Interface chemistry of a nanobody directed at a PqqD family protein

The target is a PqqD family protein of the HPr-rel-A system from Sphingomonadaceae, possibly a single domain of the full protein. Its binding site combines a helical face, part hydrophobic and part charged, with neighbouring strands and loops bearing acidic side chains.

Target sequence: MTTPTYSTDFPQSCRTHPIDGMTLVFHRPSGTTHFLDSPVPEMLALLADRPMDAARLTAALCARLALREDEEARAVVEARLAELVGVGLVQAR

Starting nanobody (VHH) sequence: QLQLVESGGGLVQAGGSMRLSCAASRNFRRDNVGWHRQAPGKQRELVAKIFFNRTYYADSVKGRFTISRDNTKNTVYLQMNSLKVEDTAVYYCAATPAPTLIYYWGQGTQVTVSS

Predicted complex (target, then binder):
């Protein structure tokens, strides 16, 4: 069973505005607006730098945020990836 | 659906302490959860939050307020010490569940600090 590689056109596909510890994002292709909270902006920044699968993204995210890399962190990353794919901010290949 | 119910607010003298509670209708272990407040005539501001195993505090409350979570009771607490009149506000519990990019808010609890 192959593991998807995730990628994003963030921030180039979006207008962004920081607000009160969150990121307001307007996604130009869909015309939709989102309020993104940690760890989503950090995930998007990492994927903008290079495409990754969920395991590699979890490792990179935990390193960036000084978090323990465990089963719970992986579950959070996978849940957020599914949501981001569903709204078109992230692509799975 | 996630429902959030705040409790524990009321009137307290400056220098006093108060603990707010926020009960969730389901497990929120993987959610971002936190407290915001809105003083009269001011915009709502983030006070404290938990995401993963990290905590965040606004500079105005650092060292005085402590956020904690009890996953066995599905409850988030805000312990407020050394309260000041400028801490007077409606305090809101908020959470961001994993499968959606939507914030859920409680209805708020009033905290009034008298001099």
């Amino acid at each position: 069973m192959t593991t998807p590689t995730y990628s994003t056109d963030f921030p180039q596909s979006c207008r962004t505005h920081p607000i009160d510890g969150m990121t307001l994002v307007f996604h130009r292709p869909s015309g939709t607006t989102h309020f993104l909270d940690s760890p989503v902006p950090e995930m998007l920044a990492l994927l903008a730098d290079r495409p990754m699968d969920a395991a590699r993204l979890t490792a990179a995210l935990c390193a960036r945020l000084a978090l323990r890399e465990d089963e719970e962190a992986r579950a959070v990353v996978e849940a957020r990836l599914a949501e981001l794919v569903g709204v078109g901010l992230v692509q799975a290949r | 659906q996630l429902q959030l119910v705040e409790s524990g607010g009321g009137l307290v003298q400056a220098g006093g302490s108060m603990r707010l509670s926020c009960a969730a209708s389901r497990n929120f272990r993987r959610d971002n959860v936190g407290w915001h407040r809105q003083a009269p005539g001011k915009q709502r501001e983030l006070v404290a939050k938990i995401f993963f195993n990290r905590t965040y505090y606004a500079d105005s409350v650092k060292g005085r307020f402590t956020i904690s979570r009890d996953n066995t009771k599905n409850t988030v607490y805000l312990q407020m010490n050394s309260l000041k009149v400028e801490d007077t506000a409606v305090y809101y519990c908020a959470a961001t569940p994993a499968p959606t990019l939507i914030y859920y808010w409680g209805q708020g609890t009033q905290v009034t600090v008298s001099s």

Every structure and binding outcome here is computed, and none is measured. Residues are numbered sequentially along each chain, without an antibody numbering scheme.

In the starting design, CDR1 reaches target Glu72, Val76, Asp37 and Ser38. CDR2 lies against target Leu65, Leu67, Ala73 and Val76, while CDR3 extends from target Glu83 to the strands around His34. Each step alters the best design so far and is judged against it.

(1) Variant R54Y is predicted to behave as a much improved binder. In CDR2, Arg54 rests against target Leu65 and hydrogen-bonds to its backbone, whereas tyrosine keeps only the packing. An aromatic ring plausibly suits this leucine better than a flexible, charged chain does. Elsewhere, framework His36 and Arg44 gain contact with target Asp20, the arginine forming a salt bridge. The change is carried forward.

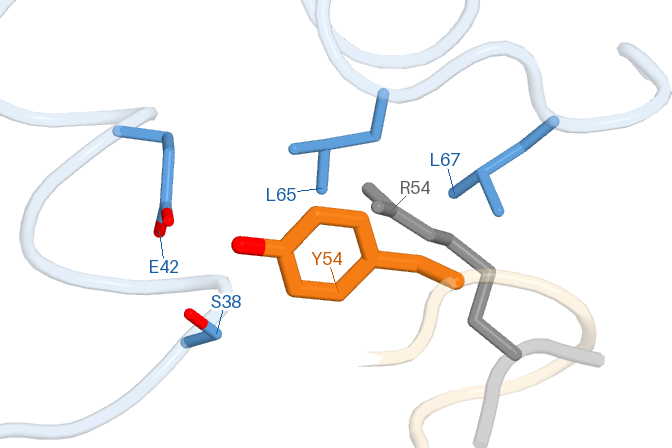
R54Y near target Ser38, Glu42, Leu65 and Leu67, with the old side chain gray, the new one orange and target residues blue. The close-ups each come from a single predicted structure, whose polar contacts are dashed; only those that persist from model to model count as bonds in the text.

(2) For A98R, predicted affinity is sharply down. Ala98 in CDR3 sits against target Arg80, but arginine only grazes Arg80 and Glu83. Binder Thr96 loses its backbone hydrogen bond to Arg80, and binder Arg44 its salt bridge to target Asp20. A long cation is probably unwelcome beside the target's own arginine, and alanine is retained.

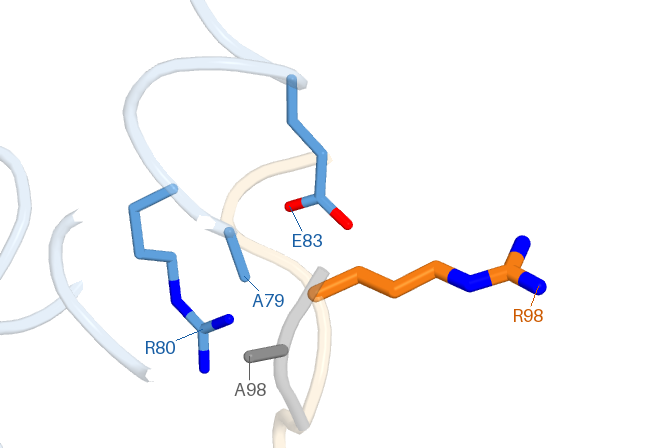
A98R beside target Ala79, Arg80 and Glu83.

(3) The P99H variant probably binds more strongly, according to the prediction. Pro99 in CDR3 lies against target Glu83, while histidine makes only light contact with Ala79 and Glu83. Binder Ala98 now reaches target Val76, although hydrogen bonds from binder Asn53 and Thr100 disappear. Removing the proline ring may let the loop settle better on the helix, since histidine itself adds little contact. His99 joins the best design so far.

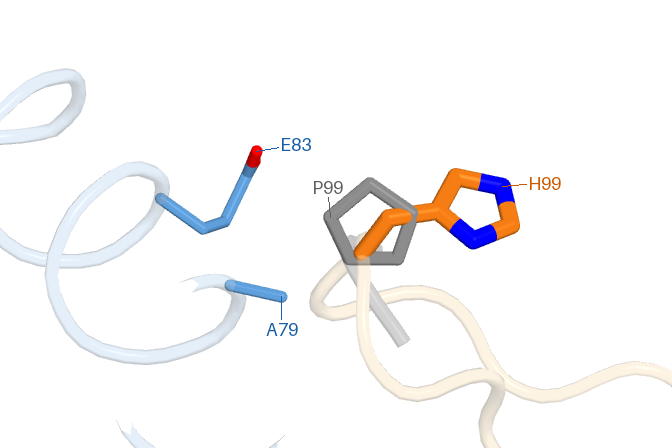
P99H beside target Ala79 and Glu83.

(4) Variant N53Y is modelled as a severely compromised binder. Asn53 in CDR2 only brushes target Leu67, and tyrosine packs against that residue with no other contact changing. The contacts do not explain the loss, but they show that added packing need not improve a design. The change is discarded.

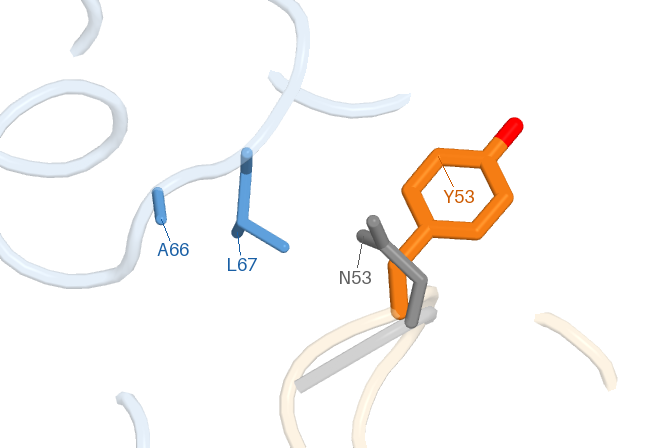
N53Y next to target Ala66 and Leu67.

(5) With F51L, computed affinity falls steeply. Phe51 in CDR2 spans a hydrophobic patch formed by target Pro39, Leu65, Leu67 and Val76. Leucine still reaches Pro39 and Val76 but leaves the target's leucines, and a new contact between binder Tyr54 and target Leu67 does not compensate. The patch appears to need the breadth of the ring as well as its hydrophobicity, and Phe51 stays.

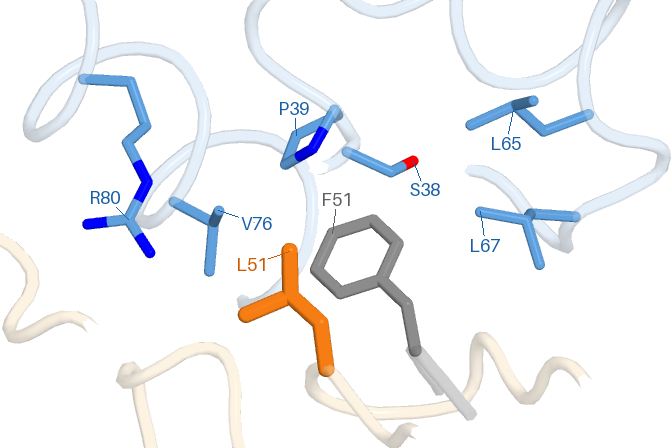
F51L among target Pro39, Leu65, Leu67 and Val76.

(6) The P97D variant is expected to bind far less strongly. The backbone of Pro97 in CDR3 accepts a hydrogen bond from target Arg80. Aspartate, despite its complementary charge, scarcely meets that arginine. Binder Thr96 also loses its bond to Arg80, and binder Ala98 leaves target Val76. Proline, which is kept, may hold the loop in the shape these contacts require.

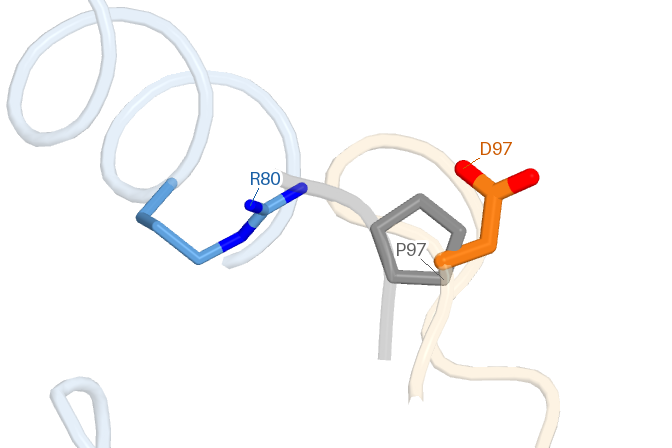
P97D beside target Arg80.

(7) Variant N32D/F51M is predicted to be a much poorer binder and is set aside. Asn32 in CDR1 ordinarily hydrogen-bonds to target Asp37 and the Ser38 backbone, while Phe51 covers the hydrophobic patch. The variant cannot be placed reliably on the target, so its contacts are unknown. Repulsion from Asp37 and loss of the aromatic ring are both plausible causes, but they cannot be separated.

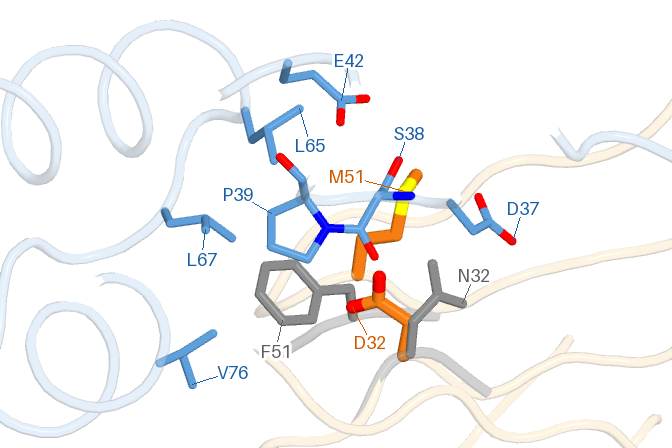
N32D/F51M laid onto the earlier design's pose, near target Asp37, Ser38, Pro39, Leu65, Leu67 and Val76.

(8) For P97Y, predicted affinity is down. Tyrosine makes no stable target contact in place of proline's backbone bond to target Arg80. The backbones of binder Thr96 and Thr100 also release Arg80, with Thr100 bonding to target Glu83 instead. That such different replacements as aspartate and tyrosine disturb the same region supports a conformational role for Pro97, which remains.

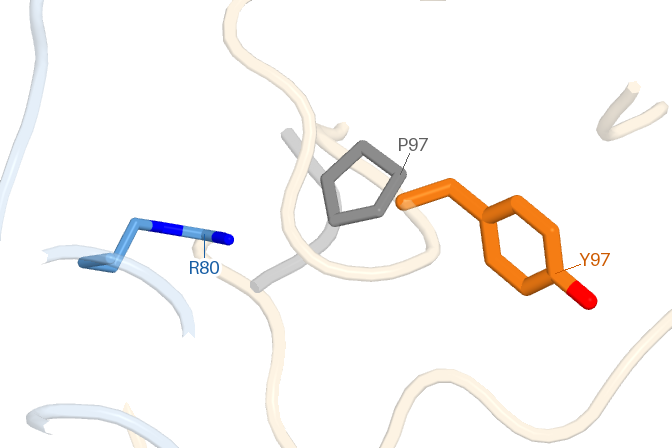
P97Y beside target Arg80.

(9) The N32S variant probably binds about as strongly, as modelled. Serine preserves the hydrogen bond to the target Ser38 backbone but gives up asparagine's packing there and its bond to target Asp37. A small, neutral hydrogen-bonding residue therefore seems sufficient. With no clear gain, Asn32 is kept.

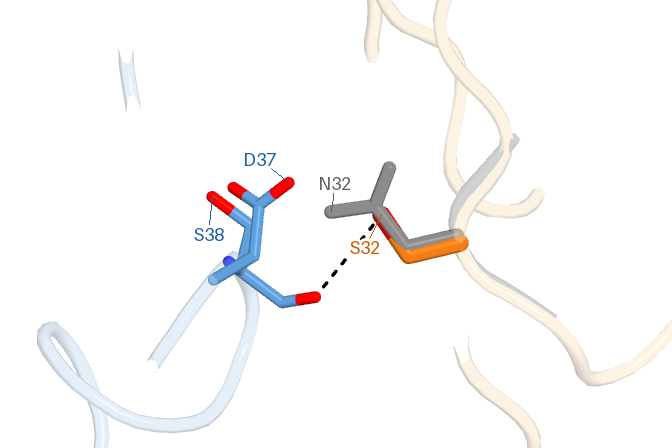
N32S next to target Asp37 and Ser38.

(10) Variant L101I behaves in the prediction as a badly compromised binder. Leu101 in CDR3 lodges between target strand residues His34 and Leu36 and helix residues Glu83, Leu84 and Val87. Isoleucine retains only His34, and framework contacts with target Asp20 are also lost. Because the side chains are isomers, shape is the likely cause: branching nearer the backbone may prevent the same fit. Leucine is retained.

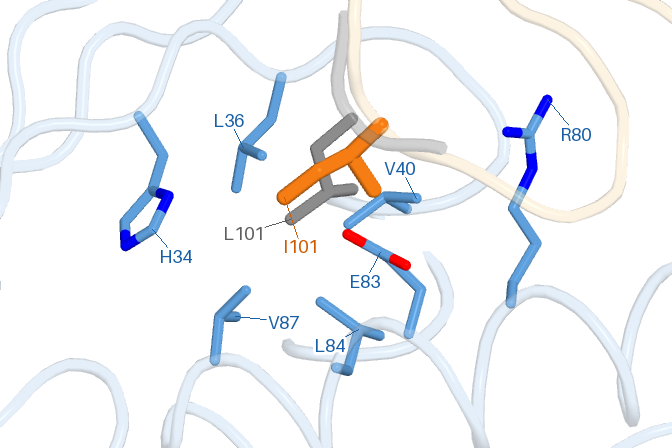
L101I among target His34, Leu36, Glu83, Leu84 and Val87.

(11) With R30F, computed affinity drops sharply. Arg30 in CDR1 forms a salt bridge with target Glu72 and leans on Val76. Phenylalanine lies against Glu72, Ala73 and Val76 but cannot pair with the charge. The binder shifts, and framework His36 and Arg44 lose contacts with target Asp20. The salt bridge may thus help set the overall orientation, and Arg30 stays.

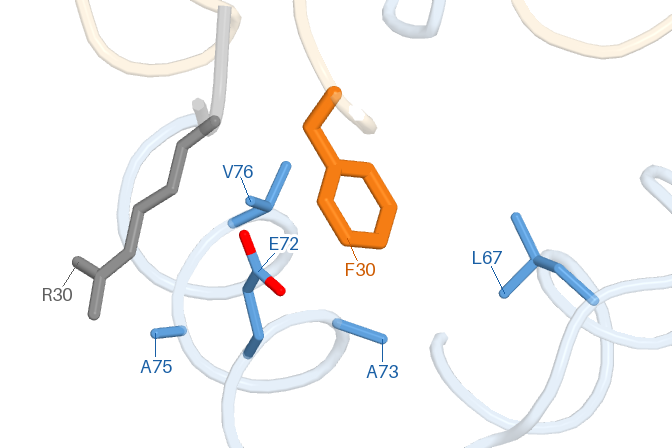
R30F near target Glu72, Ala73 and Val76.

(12) The F51Y/N53L variant is expected to bind much more weakly and is not adopted. No dependable binding geometry emerges. Tyrosine adds a hydroxyl to a ring that sat among nonpolar target residues, and leucine puts a hydrophobic group where Asn53 only skimmed target Leu67. Either change, or both, could be responsible.

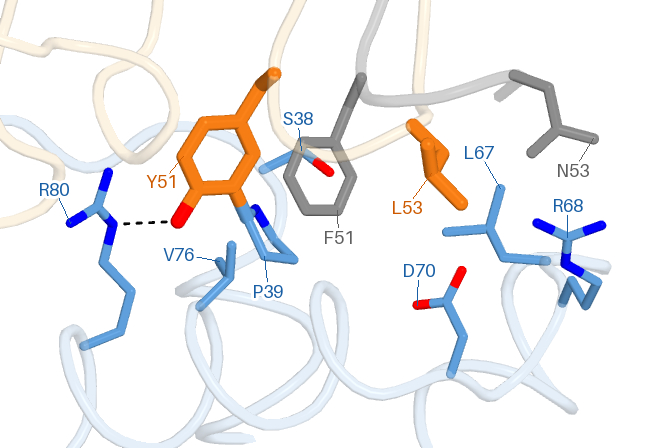
F51Y/N53L near target Ser38, Pro39, Leu67 and Val76.

(13) Variant F28I/N53S is predicted to behave as an improved binder. Position 28 in CDR1 has no persistent target contact as either phenylalanine or isoleucine. In CDR2, Ser53 lightly meets target Ala66 and Leu67, where asparagine brushed only Leu67. These small differences do not account for the gain, and neither change can be credited alone. Both are carried forward.

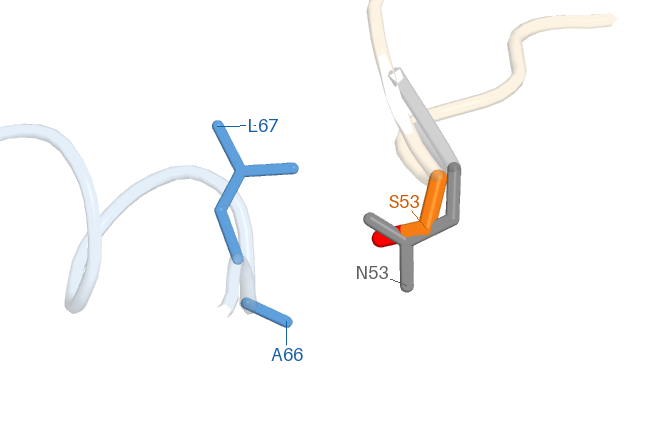
N53S next to target Ala66 and Leu67.

(14) For A98M, predicted affinity is essentially flat. Ala98 at this stage contacts target Val76 and hydrogen-bonds through its backbone to Arg80, whereas methionine lies along Val76 and Ala79 without that bond. The exchange appears even, and alanine stays. Tolerance of a long neutral chain suggests that charge, more than length, told against arginine in step 2, although the surrounding sequence has since changed.

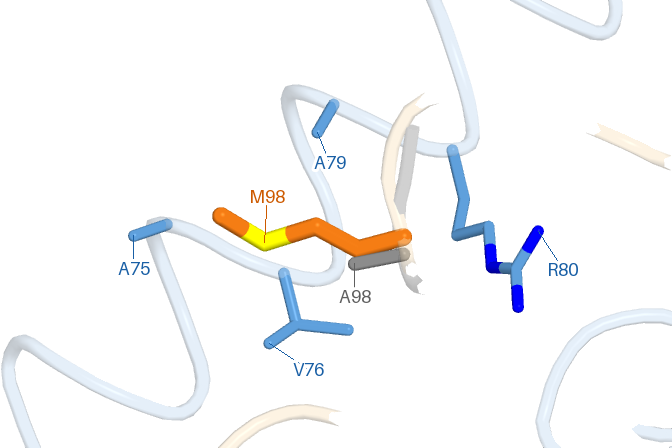
A98M beside target Ala75, Val76, Ala79 and Arg80.

(15) The F52N/Y54I variant probably binds far less strongly, by the prediction, and is rejected. In CDR2, Phe52 covers target Leu67, Glu72, Ala73 and Val76, while Tyr54 rests on Leu65. With both rings replaced, the binder's placement is too uncertain to assign contacts. Loss of aromatic surface is a reasonable explanation, though the share of each change is unknown.

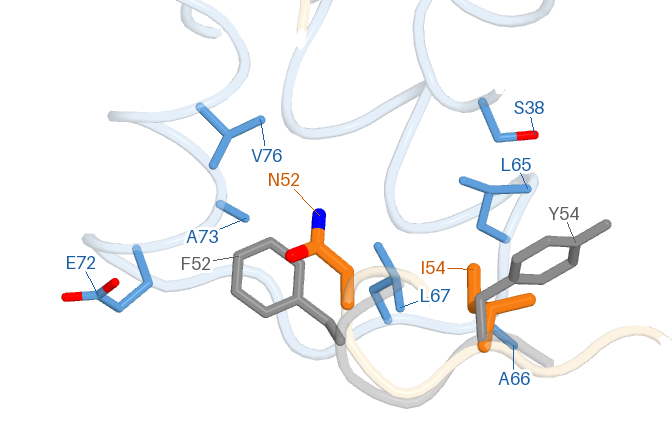
F52N/Y54I laid onto the earlier design's pose, near target Leu65, Leu67, Glu72, Ala73 and Val76.

(16) Variant R30L/Y54R is modelled as a greatly weakened binder, and no trustworthy complex is obtained. Leucine cannot reproduce the salt bridge from Arg30 to target Glu72, and Arg54 restores the residue that fared much worse than tyrosine beside target Leu65 in step 1. Both changes may contribute, although R30L is not examined alone. Neither is kept.

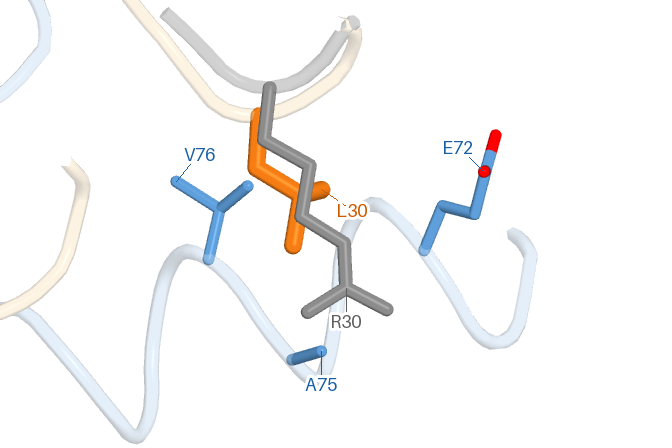
R30L near target Glu72, Ala75 and Val76.

(17) With F51V/F52Y, computed affinity is far down. The adjacent phenylalanines normally share target Leu67 and Val76, but the variant has no well-defined position on the target. Valine offers even less reach than the leucine of step 5, which could be enough to explain the result. The effect of a hydroxyl at position 52 remains unresolved, and both phenylalanines stay.

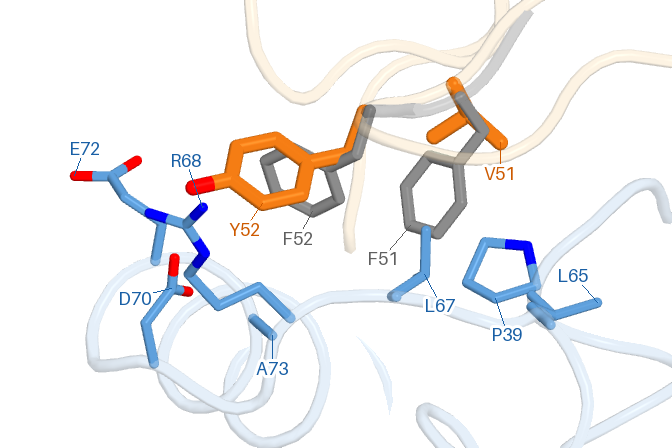
F51V/F52Y laid onto the earlier design's pose, near target Pro39, Leu65, Leu67, Glu72 and Ala73.

(18) The S53T variant is expected to bind about as strongly as the best design so far. Threonine, like serine, makes only glancing contact with target Ala66 and Leu67. This edge of CDR2 seems to accommodate an extra methyl group without profiting from it, and serine is retained.

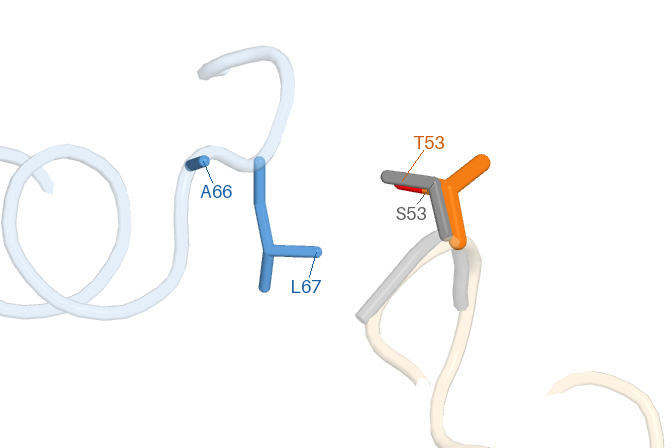
S53T next to target Ala66 and Leu67.

The highest-ranked design of the series is that of step 13, which carries F28I/N53S/R54Y/P99H. It is predicted to bind far better than the starting design, and its interface is modelled with confidence.

Final sequence: QLQLVESGGGLVQAGGSMRLSCAASRNIRRDNVGWHRQAPGKQRELVAKIFFSYTYYADSVKGRFTISRDNTKNTVYLQMNSLKVEDTAVYYCAATPAHTLIYYWGQGTQVTVSS

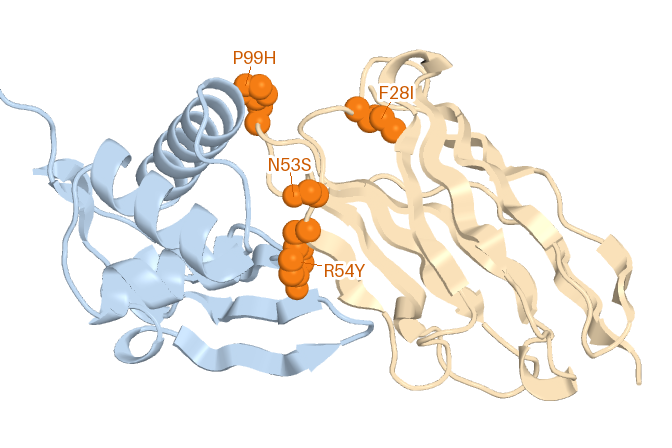
The whole final complex, with the target pale blue, the binder pale orange and side chains that differ from the start as orange spheres.

The predictions favor a binder that lays aromatic CDR2 residues over the hydrophobic surface around target Leu65, Leu67 and Val76. Phenylalanine is strongly preferred to leucine at position 51, and tyrosine to arginine at 54. Phe52 shares this surface, although it is varied only alongside other changes. Between these rings, position 53 is best kept small and polar, with serine and threonine about equal.

In CDR3, the predictions favor leucine at 101, fitted between the target's strand and helix, and proline at 97, within a stretch of backbone that hydrogen-bonds to target Arg80. Position 98 accepts nonpolar alanine or methionine, and histidine is preferred to proline at 99. In CDR1, they favor arginine at 30, opposite target Glu72, and a neutral hydrogen-bonding residue at 32, by target Ser38. Binder Lys49 and Tyr103 engage target Asp37, and the framework holds target Asp20, but these positions are not varied.

The changes to avoid, on these predictions, are those that shrink the ring at binder position 51, place tyrosine at 53, remove the charge at 30, replace Pro97, put arginine at 98 or alter the branching at 101.